# Substitutions in an antibody Fv against a GreA/GreB domain protein

The target was the transcription elongation factor GreA/GreB C-terminal domain-containing protein from Candidatus Omnitrophota.

Target sequence: MCIIKKSDYRRIKELIIGYEAGSFPDRQTKKRILFLKEKLNKAKKVDDASLGLVDIVYLNSAVRFKNISTAEEKEYLFVIPKIECKELGRVSVLSNLGIALLGHKKGDTVEVKEFDGSKYSVQILKIQPTSELWIKRLEQYI

Starting Fv, with the heavy and light chains each numbered sequentially: VH: EVQLVESGGGLVQPGGSLRLSCAASGFTFSDSAMVWVRQAPGKGLEWVAFIGDDGRSTYYADTMKGRFTISRDNSKNTLYLQMNSLRAEDTAVYYCTRDNLDTELLDVWGQGTLVTVSS VL: DIQMTQSPSSLSASVGDRVTITCSASSSVKPVYWYQQKPGKSPKPWIYRTSNLESGVPSRFSGSGSGTDFTLTISSLQPEDFATYYCQHYKLFRRTFGQGTKVEIK

Computed backbone of the complex, before any changes:
């Protein structure tokens, strides 16, 4: 069972609405949006204040994780698509990895399924906040 | 004039503690992320810690894990570094710096304050 | 854990020489950043995102590279370019500096 902050639920729904109302998305983006919609529908929505004690992946969190097969550790900040920059460690919350990790807890092992049918598992090691003001400024600048 | 001024350095024995301060002026401190960088005498630069504009997000170099705490007081335009369990290898000039959102460079540097850890 | 290794550690060159400093990462990185530090002074921001000059940086400086190998080039060395240059990796607010390259005038 995934847990999603109500503020994240609202923000991600706004992103989906924007994609569906705006530019015609490519085939892979369409598949990701459909999967994300189903995940949002099934997730337990909780008030932001009630999450102070639960270590879950949320929008604008920095997540350190380990690929189970390779033991390789990576750390990404999961952001809205507009400010994605993988070179700087920012990955879209709408990516396959982002959608898979969203709402999962520290310590969880999560399967990530790629469009080519390949899959791999990651274990969530650490979740850290970032500055909301810094994120907002970055979103407005770009 | 944008300015950062560090203070609080000095001689301290191994195992001791020291608190560094950095006074900021000439810009809106509460809108800026801040960083500490150190440089051992005759050596290169080493990143120490990062703090976000509101003080809630903090990141540390692995070598400082658990011993150093970065903090800020936005009402006083002041950045802090609390250093505990000091070791000889912590001897360095400590620089207060500002993180530039547009470029990711550390764009403003103070003059540095020297911390010497010696018996 | 990314290591940044600069080469050479120091070099001597004459005014007017073309100088190239390299920065090698232990694994693929992108982009990198450069700082200049003169003796007794604090570092100055110099190049961001591999190839963009910070305001006030002379056009004789350039940066390039990809993957694991990056360079800072001075096309015609001037007396004021005597300094130590540091490359830096940036990811998610974390920074790793190279050990520095000291440029001396012959």
């Amino acid at each position: 069972m995934c847990i999603i902050k109500k503020s994240d639920y609202r923000r991600i729904k706004e992103l989906i609405i924007g994609y569906e109302a705006g530019s015609f998305p490519d085939r892979q983006t369409k598949k990701r949006i459909l999967f994300l919609k189903e995940k949002l529908n099934k997730a337990k929505k909780v008030d932001d204040a009630s999450l102070g004690l639960v270590d879950i992946v949320y929008l604008n969190s920095a997540v350190r994780f380990k690929n189970i097969s390779t033991a390789e550790e990576k750390e990404y900040l999961f952001v809205i698509p507009k400010i994605e920059c993988k070179e700087l460690g920012r990955v879209s919350v709408l990516s396959n990895l982002g959608i898979a990790l969203l709402g999962h807890k520290k310590g969880d092992t999560v399967e990530v399924k790629e469009f080519d049918g390949s899959k791999y598992s990651v274990q969530i090691l650490k979740i850290q906040p970032t500055s909301e003001l810094w994120i907002k400024r970055l979103e407005q600048y770009i | 004039e944008v300015q950062l001024v560090e203070s609080g350095g000095g001689l301290v024995q191994p195992g001791g503690s020291l608190r560094l301060s950095c006074a900021a002026s000439g810009f809106t401190f509460s809108d800026s992320a801040m960083v500490w960088v150190r440089q051992a005498p005759g050596k290169g630069l080493e990143w120490v810690a990062f703090i976000g504009d509101d003080g809630r997000s903090t990141y540390y170099a692995d070598t400082m894990k658990g011993r150093f705490t970065i903090s800020r007081d936005n009402s006083k335009n002041t950045l802090y570094l609390q250093m505990n369990s000091l070791r000889a290898e912590d001897t360095a000039v400590y620089y207060c710096t500002r993180d530039n959102l547009d470029t990711e460079l550390l764009d403003v540097w103070g003059q540095g304050t020297l911390v010497t850890v010696s018996s | 854990d990314i290591q940044m290794t600069q080469s050479p550690s120091s070099l001597s060159a004459s005014v007017g020489d073309r100088v190239t400093i390299t920065c090698s990462a232990s694994s693929s990185v992108k982009p990198v950043y450069w700082y200049q530090q003169k003796p007794g002074k604090s570092p100055k921001p110099w190049i961001y995102r591999t190839s963009n000059l910070e305001s006030g940086v002379p056009s004789r400086f350039s940066g390039s590279g990809s993957g694991t190998d990056f360079t800072l080039t001075i096309s015609s060395l001037q007396p004021e370019d005597f300094a130590t240059y540091y490359c830096q990796h940036y990811k998610l607010f974390r920074r790793t500096f190279g050990q520095g390259t000291k440029v001396e005038i012959k």

All structures and binding effects described here were predicted by computation rather than measured.

## 1. Heavy T58Q

Heavy T58Q was inferior by the score to the starting design, which remained the running best. In CDR-H2, the threonine had made a backbone hydrogen bond to target Q128. Glutamine has the same backbone groups, but it could not be placed reliably in the model, so the cause was uncertain.

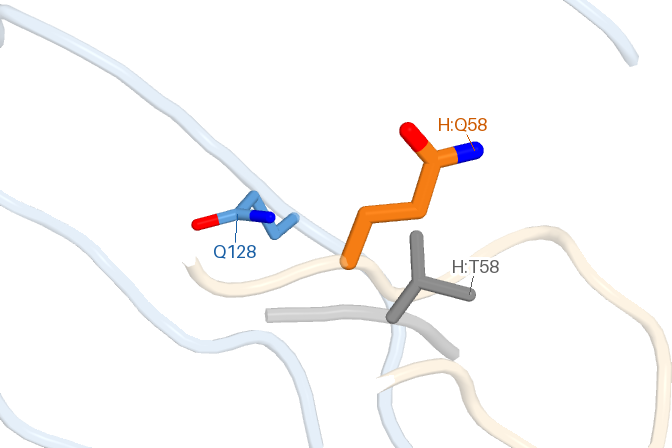
Heavy T58Q beside target Q128, with the old side chain in gray, the new one in orange and the target in blue. Each close-up shows one of several predicted models, with close polar atoms joined by dashes; only those that persist from model to model count as bonds in the text.

## 2. Light K30G

Light K30G proved superior by the score and became the running best. The CDR-L1 lysine had rested against target E87, which glycine only grazed, and light L92 lost its contact with target G89. The contacts therefore did not explain the gain. Glycine's backbone freedom may have suited the loop.

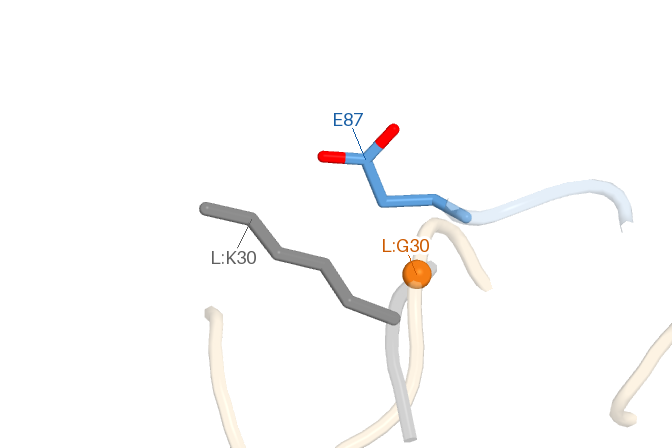
Light K30G with target E87.

## 3. Heavy D102E

With heavy D102E, the candidate was far superior by the score, and the substitution was carried forward. Aspartate in CDR-H3 had scarcely reached target Y141, whereas glutamate packed against it. The extra methylene probably supplied the reach while preserving the charge. Elsewhere, heavy D54 gained contact with target S131 and heavy L101 with target L138, while heavy D31 left target L133.

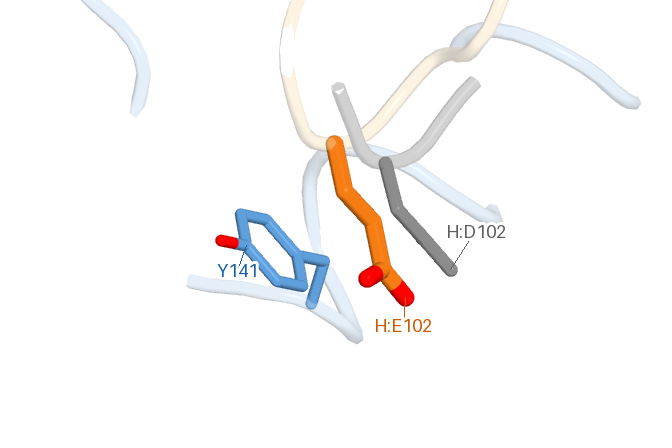
Heavy D102E with target Y141.

## 4. Heavy E102W

Heavy E102W was far inferior by the score, so glutamate stayed. Tryptophan also lay against target Y141, and heavy S57 even gained contact with target T130. Touching the tyrosine was evidently not enough: the position may favor a slender, acidic side chain of sufficient length over a bulky ring.

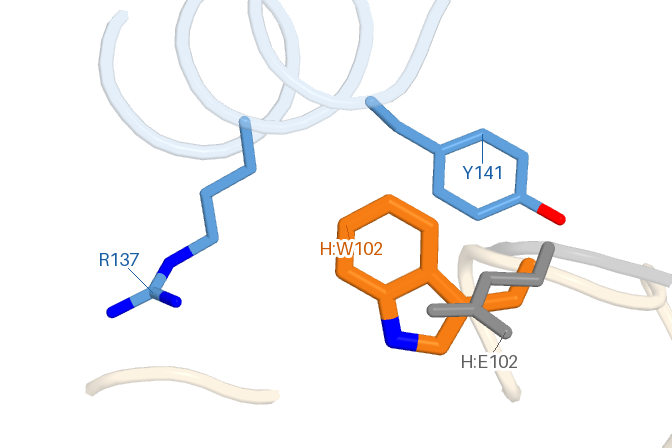
Heavy E102W with target R137 and Y141.

## 5. Light L92R

The candidate carrying light L92R was far inferior by the score and was set aside. This CDR-L3 leucine had nestled against target E75, Y76 and L77, with a main-chain hydrogen bond to the backbone of target L88. No dependable placement emerged for arginine. A long, charged side chain plausibly fitted poorly where a compact, nonpolar one had sat.

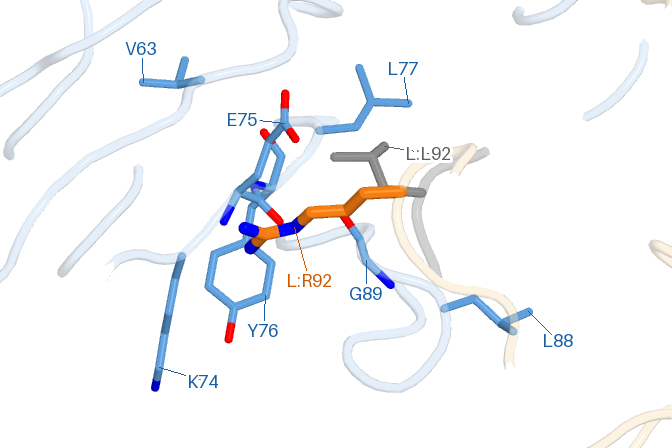
Light L92R, laid onto the earlier design's pose, with target V63, K74, E75, Y76, L77, L88 and G89.

## 6. Light G30D

By the score, light G30D was far inferior to the running best, which kept its glycine. Both residues only brushed target E87. Aspartate may have been repelled by that glutamate, or it may have restricted the loop, which would also fit glycine's advantage over lysine.

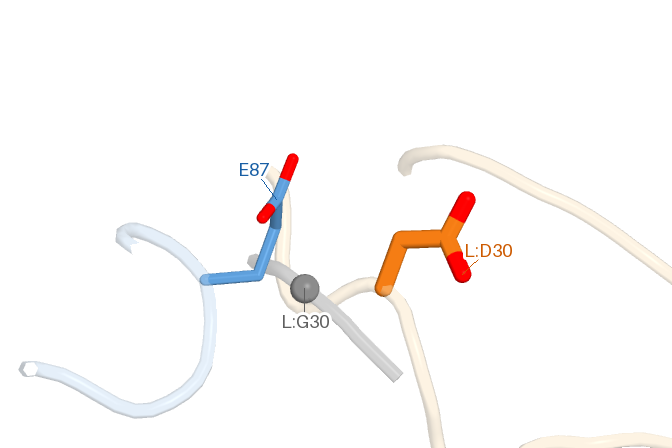
Light G30D with target E87.

## 7. Light Y33M

Light Y33M came out far inferior by the score and was dropped. The CDR-L1 tyrosine had made only glancing contact with target L88, and methionine made no consistent target contact. Heavy D31 lost its backbone hydrogen bond to target R137, and heavy D54 and L101 lost their packing with target S131 and L138, respectively. New contacts from light L92 to target G89 and light F93 to target T130 did not compensate. Such scattered changes suggested that the tyrosine helped position the binding loops.

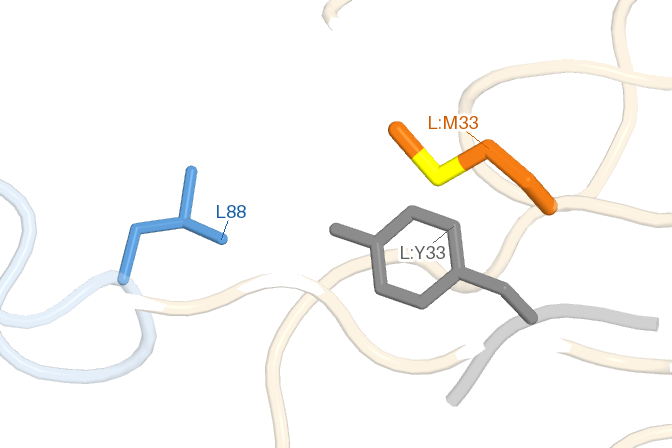
Light Y33M with target L88.

## 8. Light R94W

Light R94W gave a candidate far inferior by the score, leaving the running best unchanged. The CDR-L3 arginine had formed a salt bridge with target E75, despite lying near the similarly charged target R64. Tryptophan's placement was uncertain, but a neutral side chain cannot form that ion pair, a likely reason for the decline.

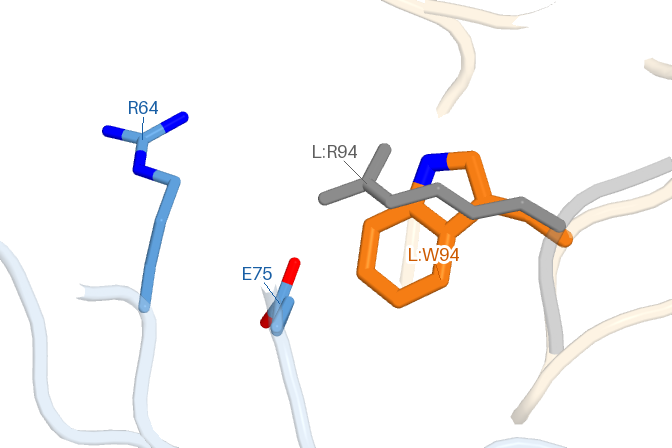
Light R94W with target R64 and E75.

## 9. Heavy G52M

Heavy G52M was far superior by the score and joined light K30G and heavy D102E in the running best. Glycine at this CDR-H2 position had made no lasting contact, whereas methionine reached target S131 and W134. Its flexible, nonpolar side chain probably filled empty space beside the tryptophan ring. Heavy S57 also gained packing against target Q128 and P129.

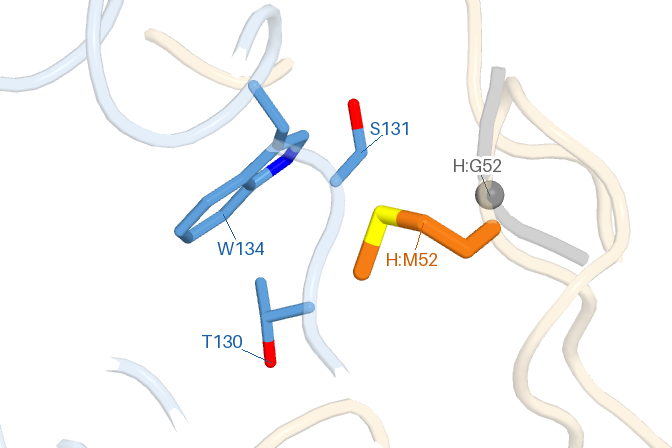
Heavy G52M with target T130, S131 and W134.

## 10. Heavy Y59M

The heavy Y59M candidate was inferior by the score and was not kept. The CDR-H2 tyrosine had leaned on target E75, but methionine only skimmed target E75 and Q128. Heavy S57 lost its packing with target Q128 and P129. Although heavy M52 reached target T130 and heavy D53 gained a salt bridge with target R137, the packing supported by the broad ring apparently mattered more.

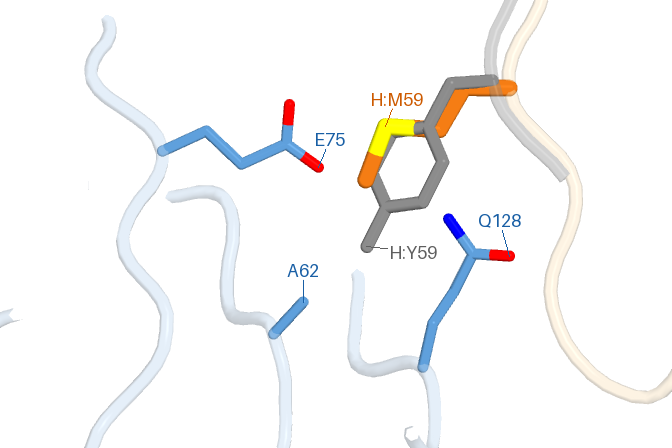
Heavy Y59M with target A62, E75 and Q128.

## 11. Heavy L101R

Heavy L101R was about level by the score, and the running best retained leucine. At this CDR-H3 position, both residues lay against target W134, R137 and L138. Arginine brought positive charge near target R137, and heavy D31 lost its backbone hydrogen bond to that residue. The hydrocarbon part of arginine may have stood in for leucine well enough to leave little net change.

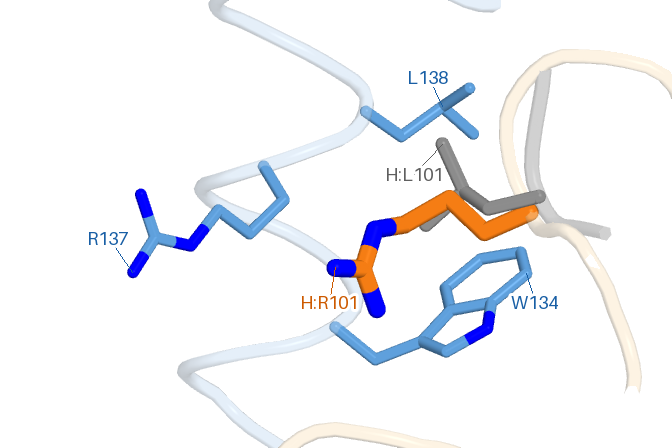
Heavy L101R with target W134, R137 and L138.

## 12. Heavy D53H

By the score, heavy D53H was far inferior, so aspartate remained in CDR-H2. Histidine kept the hydrogen bond to target S131 and added packing with target S131 and L133, while heavy D54 lost its contact with target S131. The added contacts were thus a poor guide to the outcome. Losing the negative charge or crowding the neighboring residue may have outweighed them.

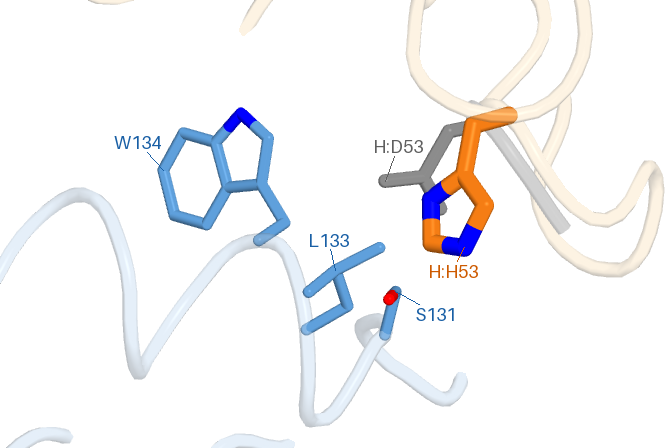
Heavy D53H with target S131, L133 and W134.

## 13. Heavy S57R

Heavy S57R proved inferior by the score and was not carried forward. The CDR-H2 serine had packed against target Q128 and P129 and hydrogen-bonded to the latter's backbone. Arginine kept that bond and the target Q128 contact, but exchanged packing with target P129 for packing and a hydrogen bond with target T130. Heavy Y59 gained a hydrogen bond to target E75, and light L92 touched target G89. However, heavy T58 lost its backbone hydrogen bond to target Q128, perhaps the cost of accommodating a larger neighbor.

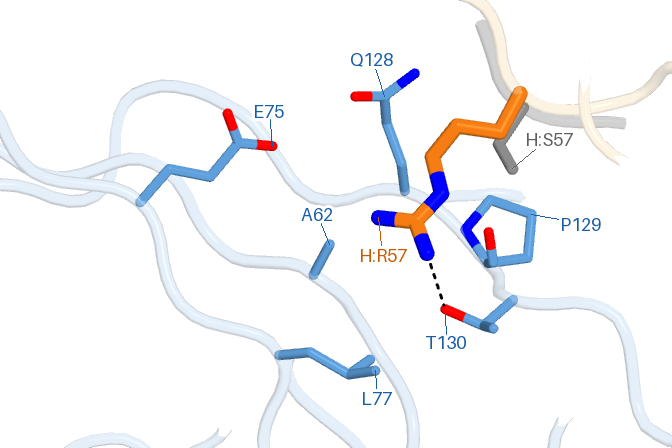
Heavy S57R with target A62, E75, L77, Q128, P129 and T130.

## 14. Heavy M52S

With heavy M52S, the candidate was inferior by the score, and methionine stayed. Serine gave up the packing with target S131 and W134 and, like glycine, held no stable contact. Heavy L101 lost target L138, while heavy D31 lost its backbone hydrogen bond to target R137 and gained contact with target L133. Both small residues seemed too short to fill this space.

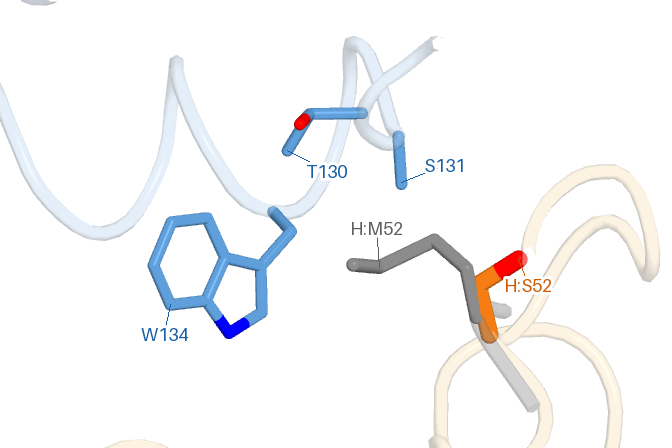
Heavy M52S with target T130, S131 and W134.

## 15. Heavy L101V

Heavy L101V was roughly equal by the score and did not replace the running best. Valine preserved leucine's contacts with target W134, R137 and L138, while heavy D31 gained contact with target L133 and heavy M52 with target T130. Together with the arginine result, this suggested a position that tolerated different side chains as long as the packing survived.

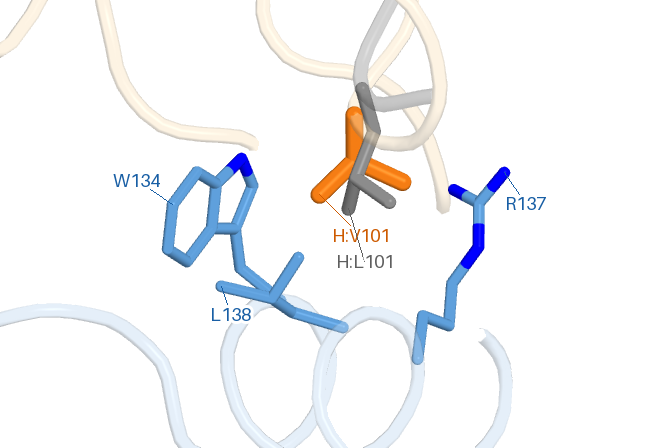
Heavy L101V with target W134, R137 and L138.

## The final design

The overall best was candidate 9, combining heavy G52M/D102E with light K30G. It was far superior by the score to the starting design, and its interface was predicted with confidence.

Final sequence: VH: EVQLVESGGGLVQPGGSLRLSCAASGFTFSDSAMVWVRQAPGKGLEWVAFIMDDGRSTYYADTMKGRFTISRDNSKNTLYLQMNSLRAEDTAVYYCTRDNLETELLDVWGQGTLVTVSS VL: DIQMTQSPSSLSASVGDRVTITCSASSSVGPVYWYQQKPGKSPKPWIYRTSNLESGVPSRFSGSGSGTDFTLTISSLQPEDFATYYCQHYKLFRRTFGQGTKVEIK

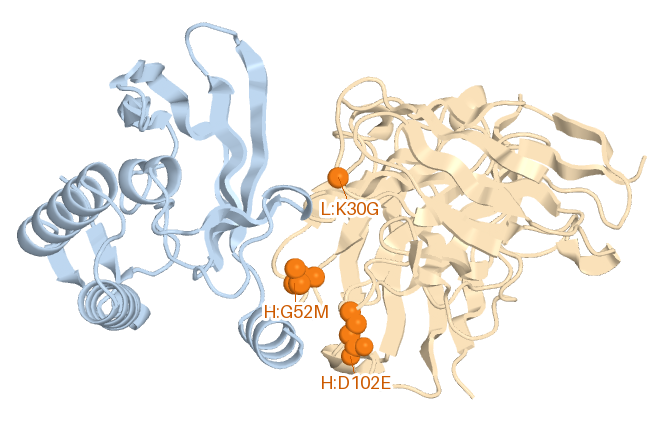
The whole final complex, with the target in pale blue, the binder in pale orange and the side chains that differ from the start as orange spheres.

## What this target wants from a binder

On the heavy chain, the predictions favored side chains with enough reach to meet the target's aromatic residues: methionine at 52 against target W134, and glutamate at 102 against target Y141. They also favored keeping heavy D53, S57 and T58, small polar residues that hydrogen-bonded along target Q128 to S131, and the ring of heavy Y59 against target E75. Heavy 101 covered target W134, R137 and L138, and leucine, valine and arginine served about equally there.

On the light chain, the predictions favored nonpolar L92 against the target strand from E75 to L77, and positively charged R94 paired with target E75. Glycine at light 30 and tyrosine at light 33 were preferred despite little direct contact, possibly for their effects on loop shape.

The predictions weighed most strongly against tryptophan at heavy 102 or light 94, histidine at heavy 53, arginine at light 92, aspartate at light 30 and methionine at light 33. They also disfavored a very small residue at heavy 52, along with heavy S57R, T58Q and Y59M. Added length improved predicted binding at heavy 52 and 102, where the original residue fell short of the target, but no replacement with a larger residue helped at a position that was already well engaged.